Substitutions in an antibody Fv directed at a STAS domain-containing protein

An arginine projects from a largely helical face of the target, a STAS domain-containing protein, among small alanine and serine residues. The same site includes a second arginine, an acidic stretch and a hydrophobic patch. The structures and binding effects described here are computed predictions, and none is an experimental finding.

Target sequence: MHVIVGTTRARIVLSGEIDADLGADLQEATAAAEDSGLPVEIDAHHVTFMDSSGVAFLARLASRGPHRVRVLRAPPTVRFLLEVTRIGELLDIVDVDPGFDLDEPPGSGAGTTD

Starting Fv: VH: QVQLQESGPGLVKPSETLSLTCTVSGFVTIRGEWHWVRQAPGKGLEWLGVISSNGSTRYNTPFTSRLTISVDTSKNQFSLKLSSVTAADTAVYYCARDWYIYGYHWGQGTLVTVSS VL: EIVLTQSPDFQSVTPKEKVTITCRASQSVFLVLHWYQQKPDQSPKLLIKHVSILSSGIPSRFSGSGSGTDFTLTINSLEAEDAATYYCQQDLESPDTFGQGTKLEIK

Modelled complex:
């Protein structure tokens, strides 16, 4: 996973399995996104699995920030988890990438590719 | 396995500063959230504060003027300082790691008595 | 601050009985609620994380349920070794908070 800080939004990009093994990385990514002072969004398009630690991460992120958090392109399994846990009520679940709120192309990290 | 061990003086005089160290072993990284919690004799658990992996701290409101939590990355140690103590600060002090919002992994605890 | 209120404060119970302890949050904590067991002169031990997931090594007689604001810890066939104080805890919002505790004793 990685964090992209744009001009109007910060984006946390999640991929693969989101579980307890990623907890420290998730906390560090949250801190980086919050330090930007910008609204935070989660790109969940490439998430293949999420357990209770991943769901708790989303709940904590949504509860602590001053802005509603967008979750972009959540797979059906993630959307189902957000629905049954009711955490989706704290989030803006968006089926499409609304385009970059950055001046940069999609997938650009701030100097962090490879 | 990550292991947490609190250490420091067991007796502190009123008005002085209580100073404790939590030594972390078993991992090479200090990632995560590192909490201090205390328990007065016969009482419940009272959350004091936390230091996050980015060095930021949050303190429980009653302690904001007296509490300092810090980290020494070279020693894998987290420290608590509580100034101007009274007998009401007598408690078992625990350090704990929040394992990725999965609940706390607790240290062994150390009793600190505030007495003349 | 999210206040957690446990019930009962104290219960004297007979071995083999089912024991139920409740925890009520002042506002929704969703699934971010944990249960700890503390025996005399010991540090708290994580029993259940995220409402219903047993921590490693915890016997299956322990279970948890609930969501949002109302949560339950159940011991389905009490053993003598289960005499302890039990705490619920949320770490969703700062400050982290604990219930006041429920002490179980064996009759």
């Amino acid at each position: 996973m990685h964090v992209i800080v744009g001009t109007t939004r910060a984006r946390i990009v999640l991929s693969g399995e989101i579980d307890a093994d990623l907890g420290a990385d998730l906390q560090e990514a949250t801190a980086a996104a919050e330090d930007s002072g910008l609204p935070v969004e989660i790109d969940a398009h490439h998430v293949t699995f999420m357990d209770s630690s991943g769901v708790a991460f989303l709940a904590r992120l949504a509860s602590r920030g001053p802005h509603r958090v967008r979750v972009l392109r959540a797979p059906p399994t993630v959307r189902f988890l957000l629905e049954v846990t009711r955490i989706g009520e704290l989030l803006d679940i968006v089926d499409v990438d609304p385009g970059f709120d950055l001046d940069e192309p999609p997938g650009s990290g701030a100097g962090t590719t490879d | 396995q990550v292991q947490l061990q609190e250490s420091g003086p067991g007796l502190v005089k009123p008005s002085e500063t209580l100073s404790l160290t939590c030594t972390v072993s078993g991992f090479v990284t200090i990632r995560g959230e590192w909490h201090w919690v205390r328990q007065a004799p016969g009482k419940g658990l009272e959350w004091l504060g936390v230091i996050s992996s980015n060095g930021s701290t949050r303190y429980n409101t009653p302690f904001t003027s007296r509490l300092t939590i810090s980290v020494d990355t070279s020693k894998n140690q987290f420290s608590l300082k509580l100034s101007s103590v009274t007998a009401a600060d007598t408690a078992v002090y625990y350090c704990a790691r929040d394992w990725y919002i999965y609940g706390y992994h607790w240290g062994q605890g150390t009793l600190v008595t505030v007495s003349s | 601050e999210i206040v957690l209120t446990q019930s009962p404060d104290f219960q004297s119970v007979t071995p083999k009985e089912k024991v139920t302890i409740t925890c009520r949050a002042s506002q929704s904590v969703f699934l971010v609620l944990h249960w700890y067991q503390q025996k005399p002169d010991q540090s708290p031990k994580l029993l259940i994380k995220h409402v219903s997931i047993l921590s490693s090594g915890i016997p299956s007689r322990f279970s948890g349920s609930g969501s949002g604001t109302d949560f339950t810890l159940t011991i389905n066939s009490l053993e003598a070794e289960d005499a302890a104080t039990y705490y619920c805890q949320q770490d969703l919002e700062s400050p982290d908070t604990f219930g006041q505790g429920t002490k179980l004793e064996i009759k």

Numbering is sequential along each chain and follows no antibody scheme. Binder residues are marked VH or VL, and unmarked residues belong to the target. In the starting model, the first arginine, R60, forms salt bridges with VH E33 and VH D98. Each mutant is made from the running best and compared with it, beginning with the starting Fv.

Introducing L to F at VL position 92 lowers the predicted affinity. This CDR-L3 leucine rests against A59 and S63 and makes a backbone hydrogen bond with R64. The mutant cannot be placed reliably on the target, so its contacts are unknown, but a rigid ring may fit this helix surface less well than leucine.

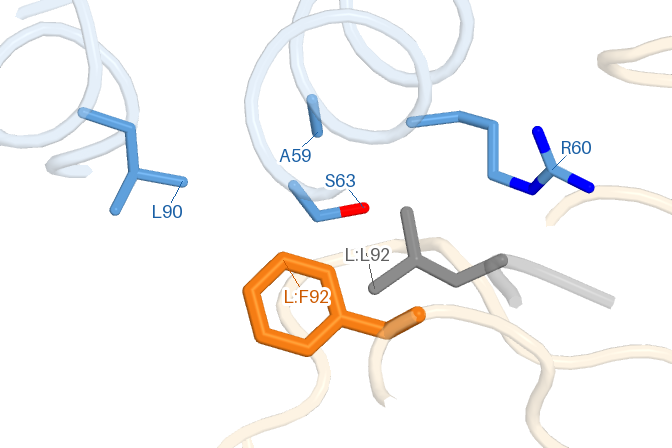
L to F at VL position 92 near A59, R60, S63 and L90, with the old side chain in gray, the new one in orange and target residues in blue. The close-ups each come from a single predicted structure, whose polar contacts are dashed; the discussion ignores those that don't recur across predictions.

F to Q at VL position 30 is predicted to make the Fv a far looser binder. The phenylalanine, in CDR-L1, lies against R86, I87 and L90, whereas the mutant has no dependable bound structure. A polar amide is probably a poor replacement for a ring covering hydrophobic side chains.

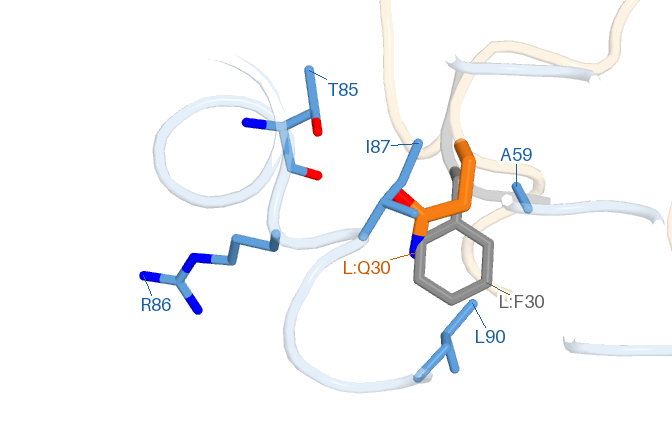
F to Q at VL position 30, with A59, T85, R86, I87 and L90.

In models of the complex, the mutant with F to S at VL position 30 binds far less favorably than the running best. Its placement is also uncertain. Serine is both small and polar, and presumably leaves I87 and L90 without a nonpolar partner.

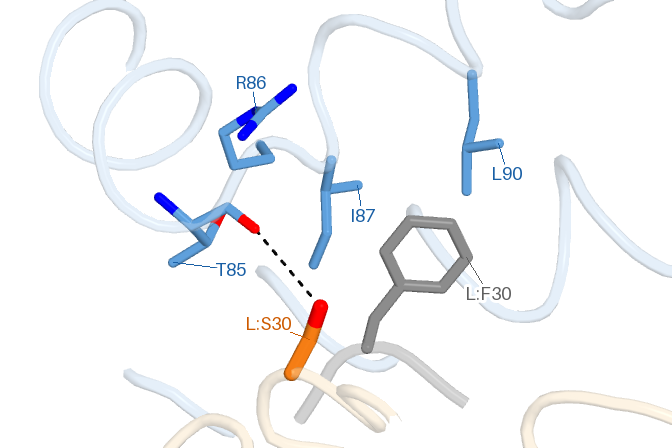
F to S at VL position 30, with T85, R86, I87 and L90.

If Y to S at VH position 100 is tested, it is expected to come out far ahead of the running best. The CDR-H3 tyrosine contacts G23 and A24. Serine keeps only the G23 contact, while the neighboring VH I101 gains one with A56. This suggests that the ring is too bulky here and that a small residue lets the loop settle against the target. The substitution is carried forward.

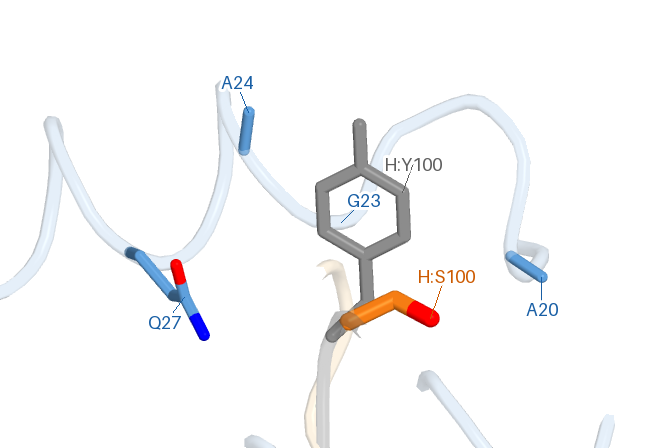
Y to S at VH position 100, with A20, G23, A24 and Q27.

Introducing D to N at VL position 91 sharply lowers the predicted affinity. In the new running best, this CDR-L3 aspartate engages R60 through a salt bridge and a backbone hydrogen bond. The mutant yields no trustworthy binding geometry. Because asparagine is nearly the same size but neutral, the missing charge is the likely cause.

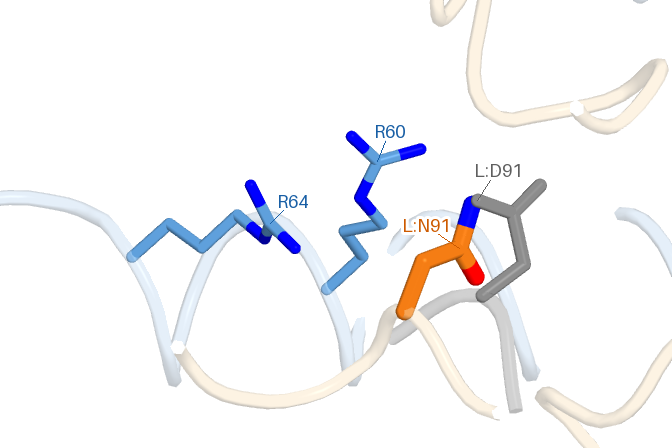
D to N at VL position 91, with R60 and R64.

L to F at VL position 92, now alongside VH S100, is predicted to give a much looser binder. The ring touches S63 and L90, but the A59 contact and the backbone hydrogen bond with R64 disappear. Elsewhere, VH R31 leaves A24, D25 and E28 for D35, VH E33 pairs with R64, and VH W99 meets Q27. The larger residue appears to disturb the fit well beyond its own loop.

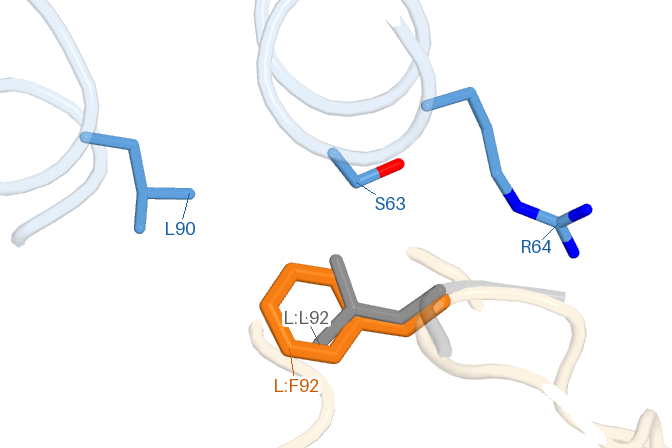
L to F at VL position 92, with S63, R64 and L90, and the earlier binder superimposed on the new pose.

In the modelled complex, the mutant with R to S at VH position 31 binds less favorably than the running best. This CDR-H1 arginine lies against A24 and forms salt bridges with D25 and E28, whereas serine only grazes E28. VH S100 and VH I101 also lose packing. New contacts, including a hydrogen bond from VL H50 to S53, apparently do not make up for removing a long, positive side chain from the acidic stretch.

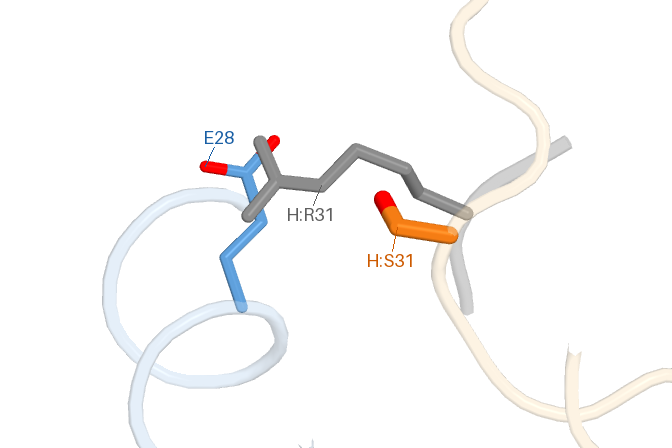
R to S at VH position 31, with E28, and the earlier binder superimposed on the new pose.

If R to Y at VH position 58 is tested, it is expected to fall behind the running best. The CDR-H2 arginine sits close to R64, so replacing it might relieve charge repulsion. However, tyrosine finds no consistent partner and the Fv shifts: VH R31 moves from A24 and D25 to A31 and D35, VH E33 pairs with R64, and VH S100 leaves G23. The rearrangement may cost more than separating the like charges gains.

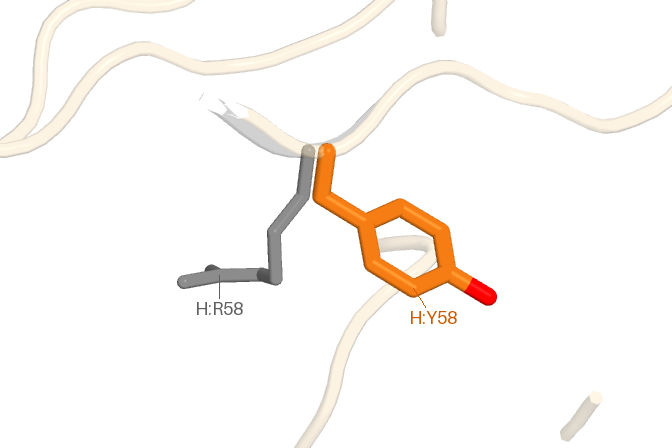
R to Y at VH position 58, with the earlier binder superimposed on the new pose and no target residue near enough to draw.

Introducing Y to F at VH position 102 leaves the predicted affinity about the same. Either ring at this CDR-H3 position sits against A20 and S53, which suggests that the hydroxyl contributes little. The running best keeps its tyrosine.

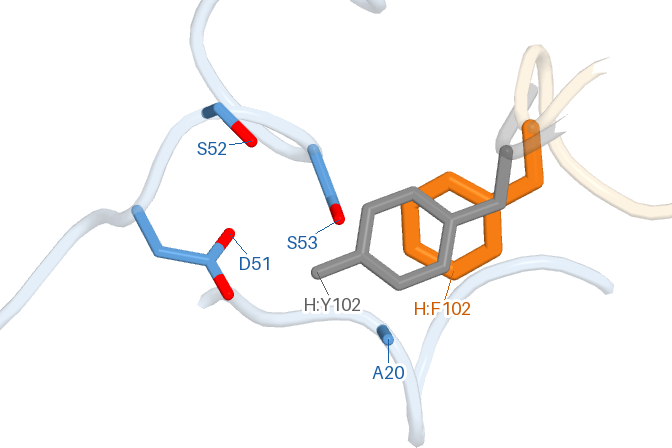
Y to F at VH position 102, with A20, D51, S52 and S53.

V to I at VL position 32 is predicted to make the Fv a looser binder. Both side chains contact A56 from CDR-L1, but with isoleucine, VL D91 loses its salt bridge with R60 and VL L92 its backbone hydrogen bond with R64. The extra carbon may act as a wedge that displaces CDR-L3.

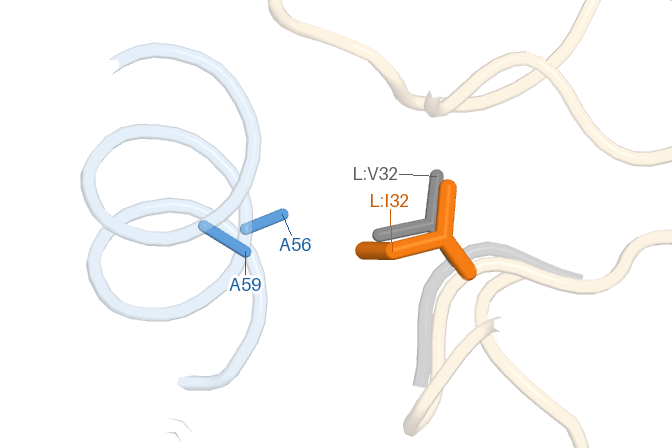
V to I at VL position 32, with A56 and A59.

In the computed complex, the mutant with G to T at VH position 32 binds less favorably than the running best. Either CDR-H1 residue only brushes Q27, so direct contacts do not explain the difference. VH R31 again trades A24 and D25 for A31 and D35, and VH S100 loses G23. Glycine may permit a loop conformation that the branched threonine resists.

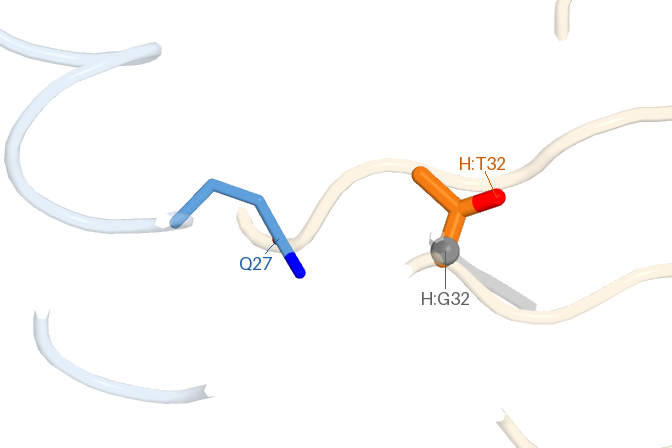
G to T at VH position 32, with Q27, and the earlier binder superimposed on the new pose.

If E to L at VL position 93 is tested, it is expected to come out ahead of the running best. Despite its charge, this CDR-L3 glutamate forms no salt bridge with R64 and hardly reaches it or S63. Leucine packs against both, probably making use of the nonpolar part of the arginine side chain. The substitution is carried forward together with VH S100.

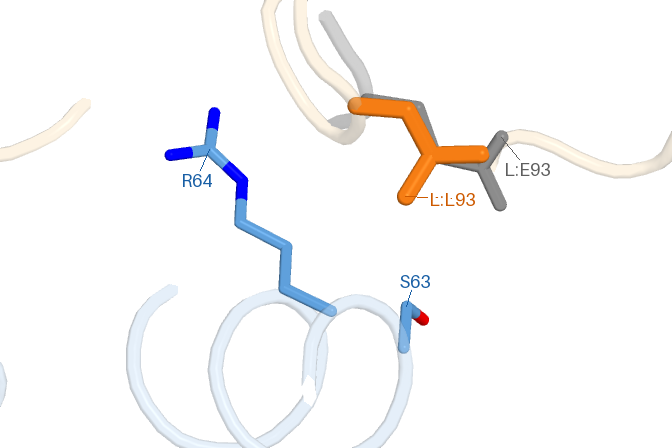
E to L at VL position 93, with S63 and R64.

Introducing H to Y at VL position 50 greatly lowers the predicted affinity. The CDR-L2 histidine hydrogen bonds to S52 and fits against S52 and A56. No reliable complex emerges for the mutant, so the explanation is tentative: tyrosine may be too long to make the same bond in the available space.

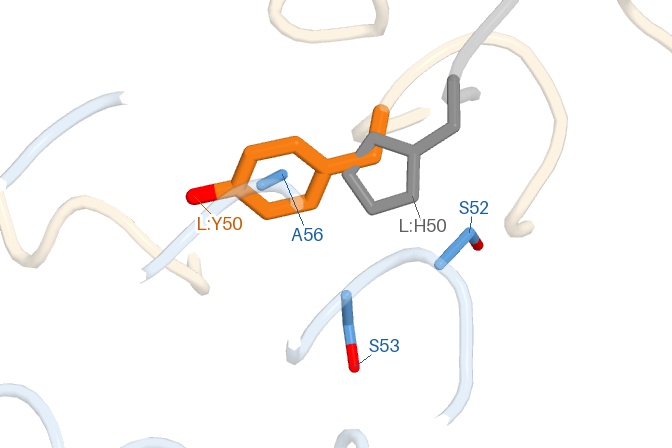
H to Y at VL position 50, with S52, S53 and A56.

D to N at VL position 91, now alongside VL L93, is predicted to give a far looser binder. Asparagine retains a backbone hydrogen bond with R64 but loses both the salt bridge and the backbone hydrogen bond with R60. The Fv moves, drawing VH R31 away from A24 and D25 and VH S100 away from G23. The large penalty in both backgrounds points to a need for negative charge here.

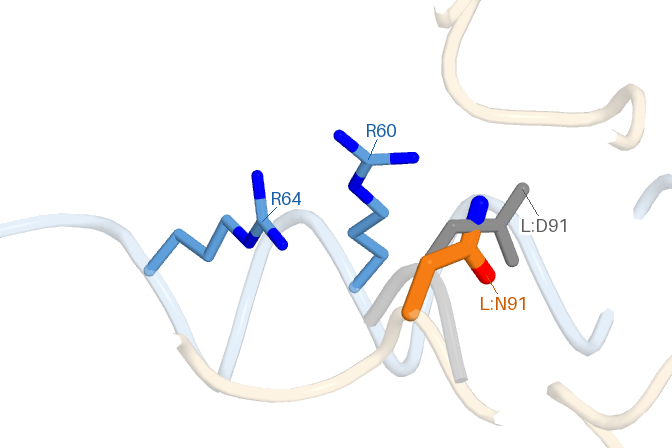
D to N at VL position 91, with R60 and R64.

In models of the complex, the mutant with L to Y at VL position 31 binds less favorably than the running best. The CDR-L1 leucine contacts S52 and V55. Tyrosine keeps both, reaches T85 and I87, and hydrogen bonds to the S52 backbone. VL D96 also gains a salt bridge with R64, while VH W99 loses its backbone hydrogen bond with Q27. These changes are mostly gains and do not readily account for the outcome.

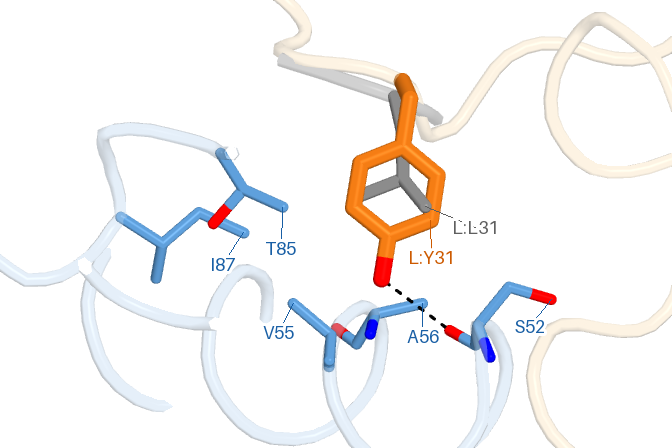
L to Y at VL position 31, with S52, V55, A56, T85 and I87.

If F to S at VL position 30 is tested with VH S100 and VL L93 present, it is expected to fall far behind the running best. The ring that covers R86, I87 and L90 is removed, and the bound arrangement again becomes uncertain. The two retained substitutions do not seem to offset this loss.

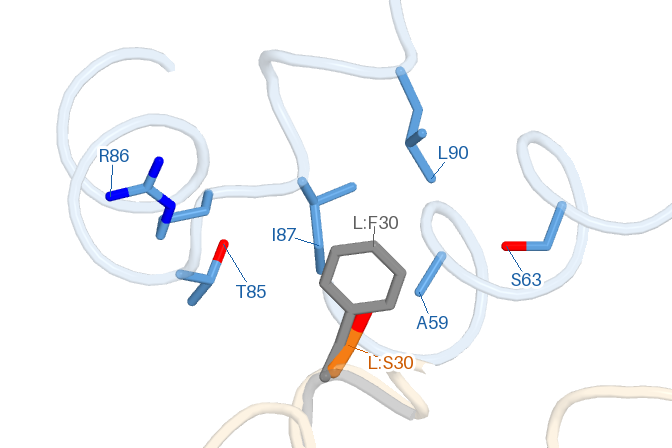
F to S at VL position 30, with R86, I87, L90 and nearby target residues, and the mutant superimposed on the earlier pose.

Introducing W to L at VH position 99 lowers the predicted affinity. This CDR-H3 tryptophan rests on A24, hydrogen bonds to the A20 backbone and makes a backbone hydrogen bond with Q27. Leucine merely skims Q27, and although VH S100 and VH Y102 pick up contacts, VL D91 loses its salt bridge with R60. Leucine probably lacks the reach and flat surface needed to cover A24.

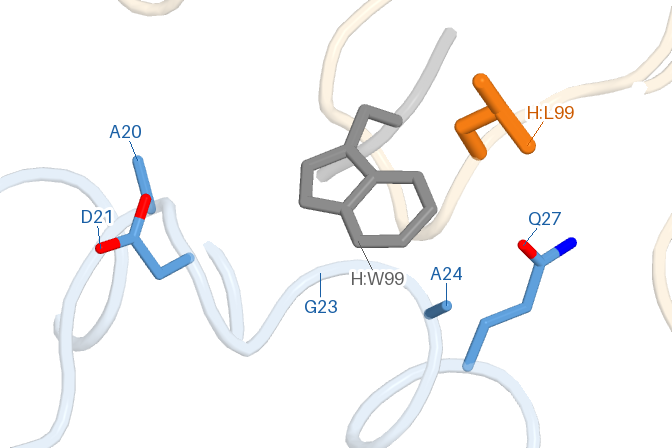
W to L at VH position 99, with A20, D21, G23, A24 and Q27.

W to Y at VH position 99 is predicted to make binding neither appreciably tighter nor looser. Tyrosine preserves the A24 contact without either hydrogen bond, and VH S100 moves from G23 to A20. Taken with the leucine mutant, this suggests that aromatic packing on A24 matters more than those bonds. The running best keeps its tryptophan.

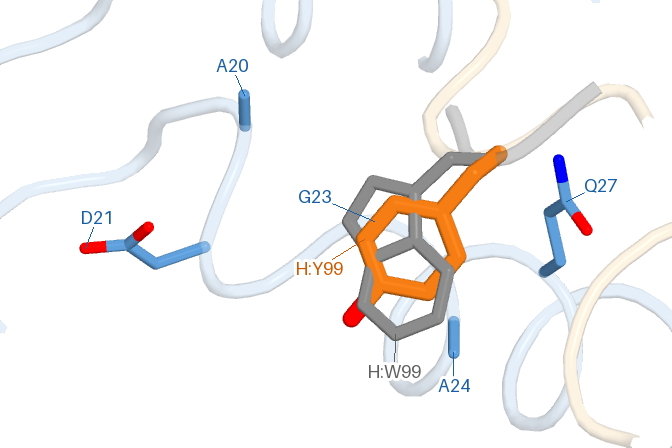
W to Y at VH position 99, with A20, D21, G23, A24 and Q27.

The best design in the series combines Y to S at VH position 100 with E to L at VL position 93. Its predicted binding is far more favorable than that of the starting Fv, and its interface is modelled with moderate confidence.

Final Fv: VH: QVQLQESGPGLVKPSETLSLTCTVSGFVTIRGEWHWVRQAPGKGLEWLGVISSNGSTRYNTPFTSRLTISVDTSKNQFSLKLSSVTAADTAVYYCARDWSIYGYHWGQGTLVTVSS VL: EIVLTQSPDFQSVTPKEKVTITCRASQSVFLVLHWYQQKPDQSPKLLIKHVSILSSGIPSRFSGSGSGTDFTLTINSLEAEDAATYYCQQDLLSPDTFGQGTKLEIK

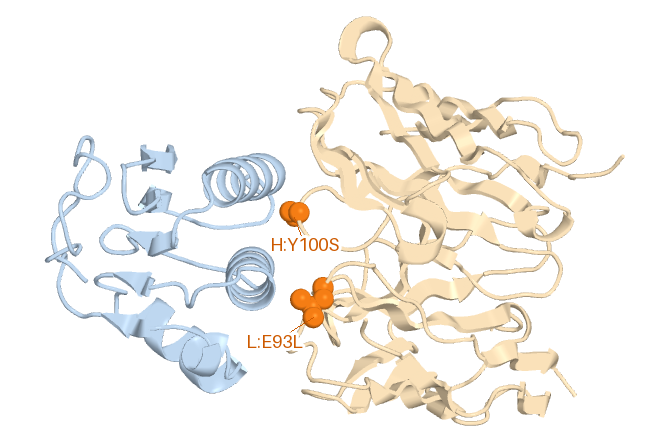
The whole final complex, with the target in pale blue, the binder in pale orange and the side chains that differ from the start as orange spheres.

Against this target, the predictions most strongly favor a large hydrophobic ring at VL position 30 over R86, I87 and L90, an aspartate at VL position 91 paired with R60, histidine over tyrosine at VL position 50 beside S52, and a small residue at VH position 100 against G23. They also favor leucines at VL positions 92 and 93 along A59, S63 and R64, and an arginine at VH position 31 facing D25 and E28. Aromatic residues suit VH positions 99 and 102, with tryptophan or tyrosine serving at the former and tyrosine or phenylalanine at the latter.

The predictions disfavor polar replacements on the hydrophobic patch, removal of the charges at VL position 91 and VH position 31, and added bulk at VL positions 31, 32, 50 and 92 or VH position 32. They also prefer arginine to tyrosine at VH position 58, despite the nearby R64. A substitution that adds contacts or removes an apparent repulsion is best judged by whether the rest of the interface stays in place.